Shaping a minibinder for a MarR family regulator

How does a helical protein grip a surface built largely of strands and loops, where small nonpolar side chains sit among polar and charged ones? Covering the nonpolar groups pays, but every polar group that loses its water needs a new partner. That is the problem at this site on a DNA-binding MarR family transcriptional regulator from Spongiibacteraceae. All structures and binding effects here are computed, not measured.

The target sequence: MTDIPALKLKNQVCHSLYSATNALIRAYRPVLDRLGLTYAQYLVMLALWDEDTVIIKNLVQRTRFDAGTLTPILKRLESKALVTIAKSSGDSRQKVIVLTPQGKALADRARKTPDNITRQIAMAPEDAQQLKALAEQLYTLINNNLLENDTE

The starting minibinder, 92 residues long: DEAERLFREFKQEADQALIEQDQILAESGLSPAAAERIKRQFYQQVVRLLAETFHTLREARRNGDTNLRQYAENKTKLAQLMPAFRQQVANQ

This is the structural model for those sequences.
Amino acid sequence: MTDIPALKLKNQVCHSLYSATNALIRAYRPVLDRLGLTYAQYLVMLALWDEDTVIIKNLVQRTRFDAGTLTPILKRLESKALVTIAKSSGDSRQKVIVLTPQGKALADRARKTPDNITRQIAMAPEDAQQLKALAEQLYTLINNNLLENDTE
Amino acid sequence: DEAERLFREFKQEADQALIEQDQILAESGLSPAAAERIKRQFYQQVVRLLAETFHTLREARRNGDTNLRQYAENKTKLAQLMPAFRQQVANQ
Repeated sequence: MTDIPALKLKNQVCHSLYSATNALIRAYRPVLDRLGLTYAQYLVMLALWDEDTVIIKNLVQRTRFDAGTLTPILKRLESKALVTIAKSSGDSRQKVIVLTPQGKALADRARKTPDNITRQIAMAPEDAQQLKALAEQLYTLINNNLLENDTE
Repeated sequence: DEAERLFREFKQEADQALIEQDQILAESGLSPAAAERIKRQFYQQVVRLLAETFHTLREARRNGDTNLRQYAENKTKLAQLMPAFRQQVANQ
């Protein structure tokens, strides 16, 4: 009666991406629990291990989380003594996010995490690289063509 | 650019000060509670200077300002933290 191929769940790229993302996060869970991090906290720490002593706007650009999402993550990381949110007495100065010595040292414990997950998934390296490239292309196309033109 | 170079130099000096602090405390014989209190206090001073210097250089770069007096003052304050820390440990 209502056979509409465009509405079939099995035909939805969005469902495949959503399902793969959730499965990936579940696979990270045991390793990240030993590090004391949620997946979102881990992504923020990855950015800070690459470059710390930055304002929240820098982290927005690098993590693609909005500031409202980042603020509670950063407060949680501060409560775990992994970062310091350095305050300024001036209202116009944004807070600066600095890794603590404990937060810097955690990188050594996390060093093997990406490789361990990659080995467990056992995706061919060429396919993993192509998946990353296609995911980045999709993000760029959506951001440029749908979201940035939304102000019309 | 010059602001990025100056900040890297400042941050490297700050990181070295934190390493040196850990070495001094490890050799100090202080109780764990006293060592942790002093370590936290010193760390907060370093972080405050890092944040101030980050903003000083970011604002100078944005404004095209070549007068870096505040950077030089912060550099001097950073250099003074280690002698003050050594005195504090010696007074324990």

Each design is compared with its parent sequence, the best one so far. Mutations always belong to the binder.

1. What happens with K11F in helix 1 and A51W in helix 2? The starting binder has no reliable placement on the target, so neither old residue has known partners. Predicted affinity is lower. The variant cannot be placed with confidence either, leaving no contacts to explain the effect of the two aromatic rings.

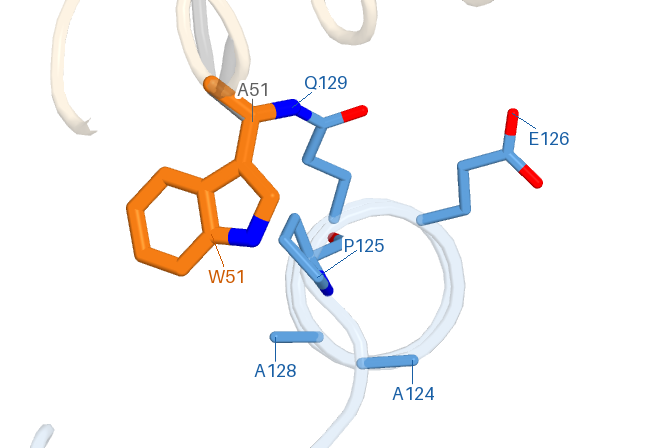
A51W near target A124, P125, E126, A128 and Q129, with the old binder laid onto the new pose, the old side chain gray, the new one orange and target residues blue. In every panel, a dashed line is a polar contact in that particular model; the description keeps to bonds found in a majority of the models.

2. How do K11T and E59Q fare together? They remove a positive charge from helix 1 and a negative one from helix 2, both with unknown contacts. The design is predicted to bind worse. Its position stays uncertain, and either mutation could be responsible.

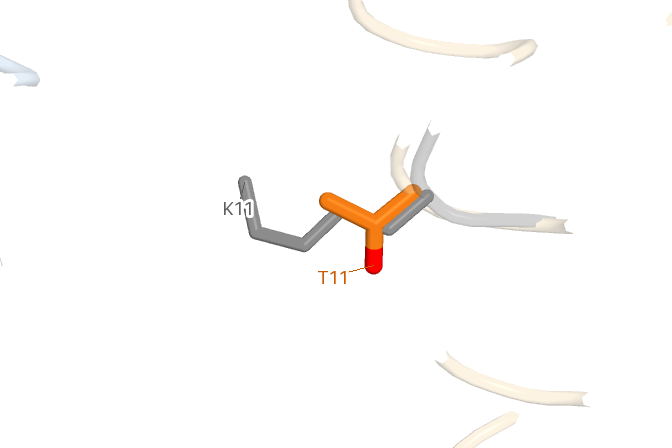
K11T, with the old binder laid onto the new pose and no target residue near enough to draw.

3. Does an acid suit position 55? H55E replaces a helix 2 histidine whose partners cannot be assigned. The mutation is expected to hurt. There is no dependable geometry to say why, but glutamate is the poorer choice here.

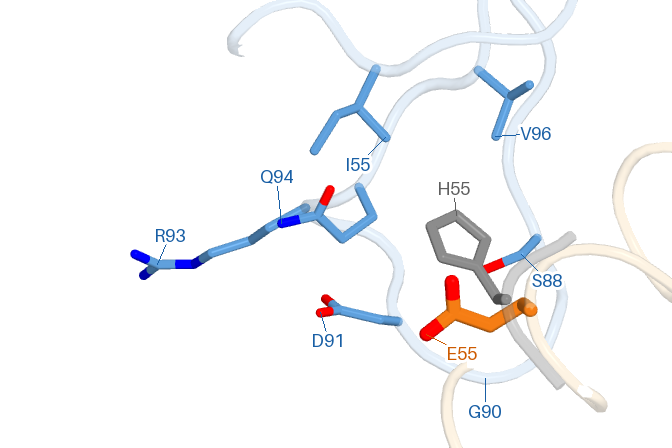
H55E among target I55, S88, D91, R93, Q94 and V96.

4. What about exchanging two acids through D15N and E52W? The old residues, in helices 1 and 2 respectively, have no established contacts. The modelled interaction gets weaker, so the starting binder remains the parent sequence. Again, the complex is too uncertain to supply a reason.

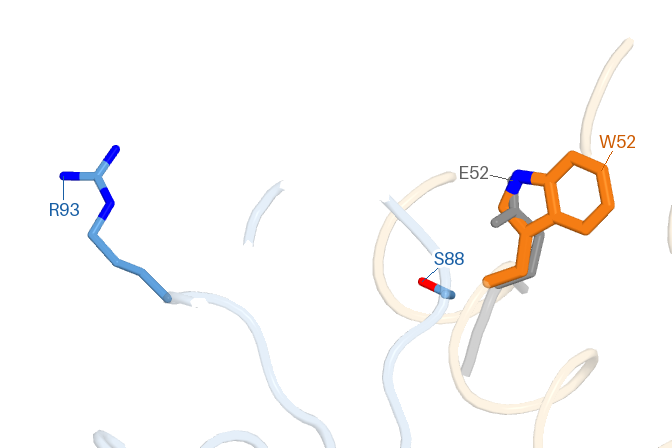
E52W beside target S88 and R93.

5. What does reversing a charge with R48D do? The arginine sits in helix 2, its partners unknown. Predicted affinity is higher, and R48D is carried forward. The binder now has a credible placement, although D48 makes no consistent target contact. Target K87 lies nearby, so the gain may come from removing repulsion between positive charges.

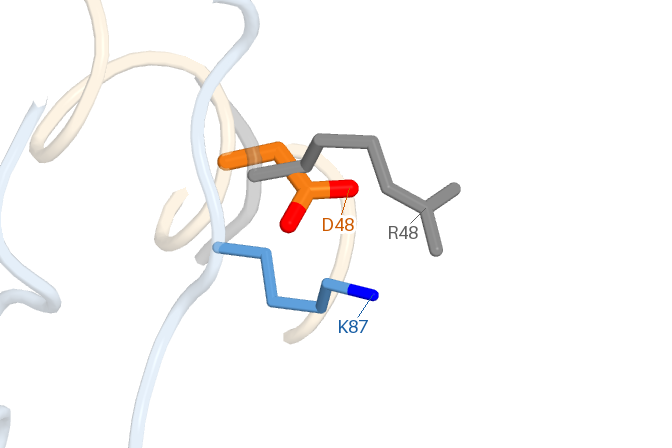
R48D next to target K87.

6. Can lysine stand in for histidine in H55K? In the new parent sequence, H55 rests against target R93, Q94 and V96 and hydrogen bonds to the Q94 backbone. This design is predicted to bind far worse, and its placement becomes unreliable. A flexible, charged chain probably cannot reproduce the ring's fit, especially beside the target's positive R93.

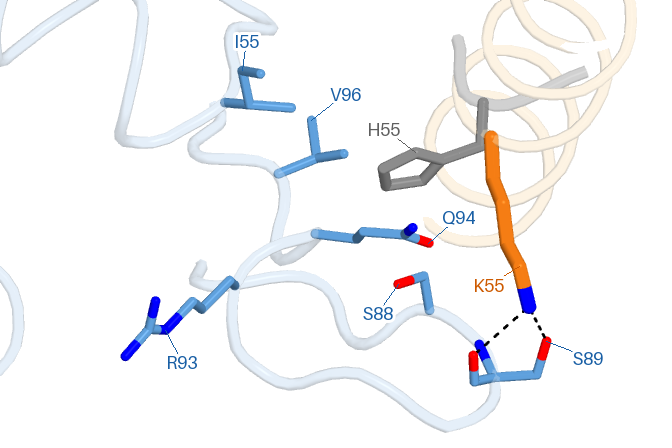
H55K with target I55, S88, S89, R93, Q94 and V96.

7. What if the aromatic ring moves one turn along helix 2, through L50F and F54I? L50 only grazes target T53, while F54 lies against target I55 and V96. The modelled interaction gets much weaker, with no trustworthy arrangement left. Both positions stay hydrophobic, which suggests that shape matters at one or both.

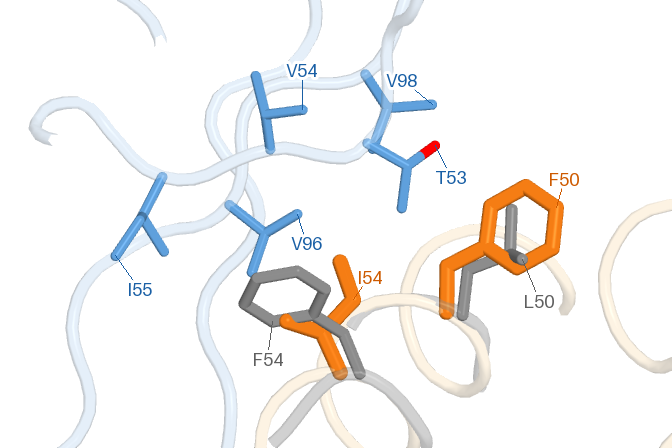
L50F and F54I laid onto the earlier design's pose, with target T53, V54, I55, V96 and V98.

8. How does the binder respond to Y43E and F54Q? Y43, in helix 2, touches target T84, T100 and P101 and hydrogen bonds to the L99 backbone, while F54 covers target I55 and V96. By the model, this design is less likely to bind. Its contacts cannot be read reliably, but trading two rings for polar groups plausibly sacrifices nonpolar packing.

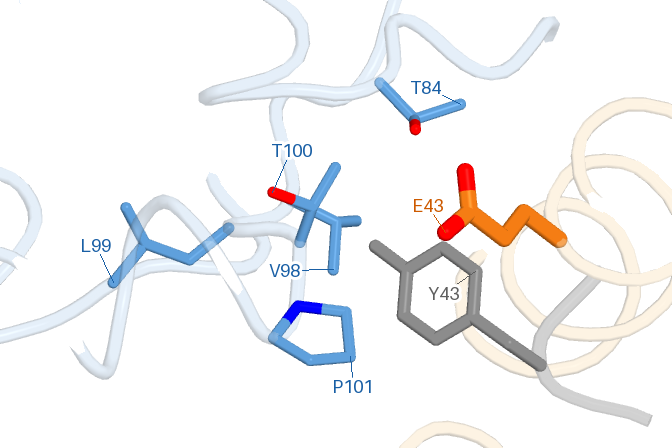
Y43E near target T84, V98, L99, T100 and P101.

9. And F54Q paired with K11T? Alongside F54's hydrophobic contacts, K11 forms a salt bridge with target D52, touches target T53 and sits near the like charge of target K104. Predicted affinity is far lower, and the binder has no clear position. Every design replacing F54 loses ground, hinting that the ring matters, though none changes it alone.

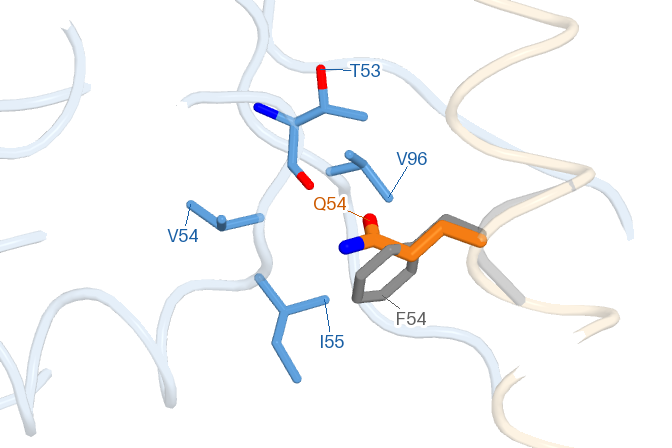
F54Q laid onto the earlier design's pose, with target T53, V54, I55 and V96.

10. What comes of the neighboring mutations Y43H and Q44E? Y43 spans target T84, T100 and P101 and bonds to the L99 backbone, while Q44 just brushes T84. Predicted affinity is about the same, and the parent sequence stays. H43 still meets target T100 and P101 but lacks the hydrogen bond, and E44 finds no lasting partner. The tyrosine's bond therefore seems dispensable.

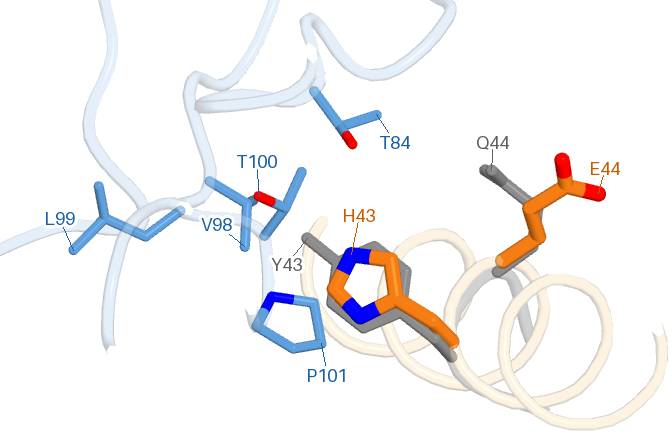
Y43H and Q44E with target T84, V98, L99, T100 and P101.

11. Where do Y43L and E52D lead? They replace that same tyrosine and shorten a glutamate that hydrogen bonds to target S89 and pairs with target R93. The design is predicted to bind far better and becomes the parent sequence. L43 sits against target T100, and binder D52 keeps the salt bridge. Elsewhere, binder L18 reaches target P101, Q44 meets target K87, and D48 hydrogen bonds to the K87 backbone. Smaller side chains may let the helices settle more snugly, though neither mutation can be credited alone.

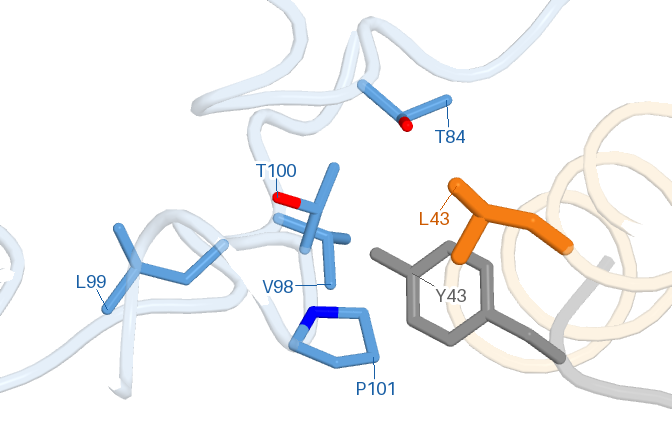
Y43L beside target T84, V98, L99, T100 and P101.

12. What is the effect of K11R with H55K? K11 pairs with target D52 and touches T53, while H55 nestles against target R93, Q94 and V96. The modelled interaction gets far weaker. R11 keeps the salt bridge and hydrogen bonds to target T53, and K55 bonds to target S88 and the D91 and Q94 backbones. However, the histidine's packing disappears, binder D52 loses target R93, L50 leaves target T53, and F54 trades target V96 for T53. The new hydrogen bonds apparently cannot repay those losses.

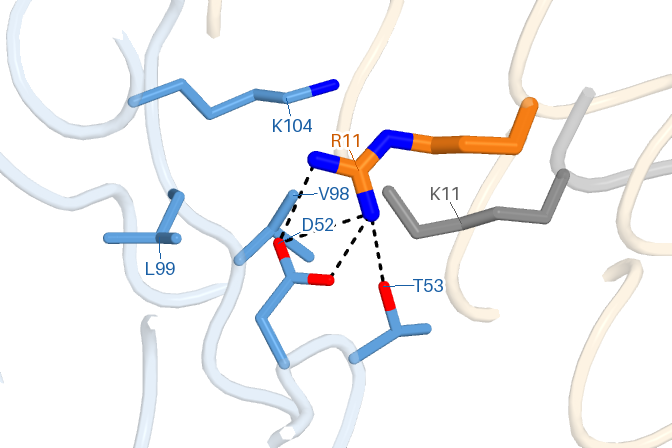
K11R with target D52, T53, V98, L99 and K104.

13. Does K11R behave differently alongside the neutral H55Q? The old contacts are the same, with K11 at target D52 and T53, and H55 at target R93, Q94 and V96. Predicted affinity is again much lower. R11 bonds as before, but Q55 only leans on target S88. Binder D52 exchanges its bridge to target R93 for a hydrogen bond to S89, and Q44 and L50 lose their packing. Since lysine and glutamate each hurt alone at position 55, the missing histidine is the likelier cause.

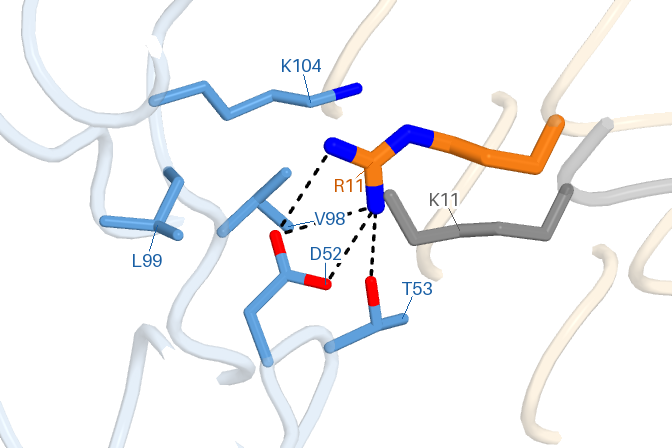
K11R in this design, near target D52, T53 and K104.

14. How do the aromatics of Q44F and D52W perform? Binder Q44 lies against target K87, and binder D52 pairs with target R93. By the model, the design is far less likely to bind, and it has no dependable placement. Tryptophan cannot form the salt bridge, and either ring might crowd the target's loop.

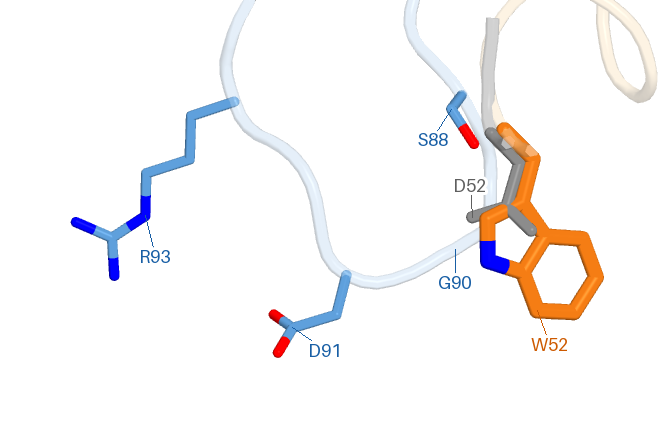
D52W near target S88, G90, D91 and R93.

15. What follows from V47G and L50I in helix 2? V47 contacts target T84, A86 and V98, and L50 contacts target T53 and V98. The modelled interaction gets much stronger, and both mutations are kept. G47 only skims target T84 and A86, while I50 holds on to V98. Binder Q44 stops packing against target K87, but A51 now meets target A86, and R40 hydrogen bonds to the backbone of target E78 and S79. Glycine usually destabilizes a helix, yet here it may let the helix lie closer to the strands. Its contribution cannot be separated from the isoleucine's.

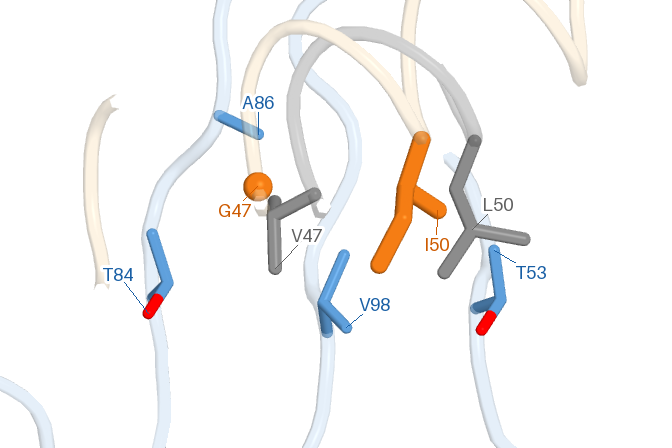
V47G and L50I facing target T53, T84, A86 and V98.

Design 15 is the best of the series and is predicted to bind far better than the start. It carries Y43L, V47G, R48D, L50I and E52D.

Its sequence: DEAERLFREFKQEADQALIEQDQILAESGLSPAAAERIKRQFLQQVGDLIADTFHTLREARRNGDTNLRQYAENKTKLAQLMPAFRQQVANQ

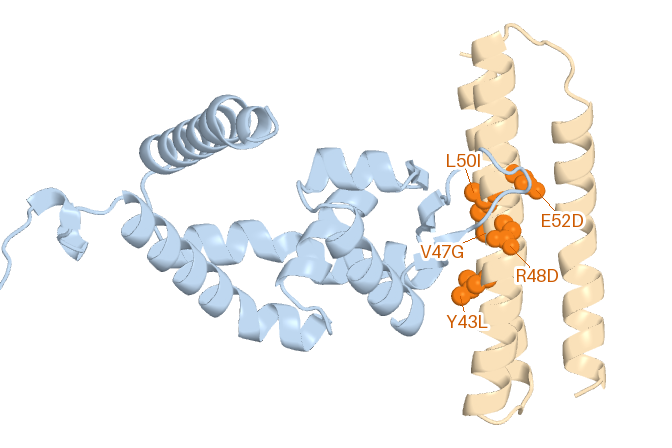
The whole final complex, with the target pale blue, the binder pale orange and side chains that differ from the start as orange spheres.

So what does this target want? The predictions favor a helix with modest side chains along the target's strands: L43 at target T100, G47 over T84 and A86, I50 at V98, and A51 at A86 and V96. Beyond them, they favor two rings, F54 against target V96 and H55 against target R93, Q94 and V96.

Around that core, they favor complementary polar groups. Binder D48 meets target K87, and binder D52 and E59 pair with target R93, while R40 and Q44 bond to the target's backbone. On helix 1, K11 and D15 pair with target D52 and K104, and the nonpolar L18 and I19 cover target P101.

The clearest things to avoid, by the model, are arginine at binder position 48 and lysine or glutamate at 55. Replacing F54 and adding bulky aromatics at 44 or 50 to 52 also look unfavorable, though that evidence comes only from paired mutations.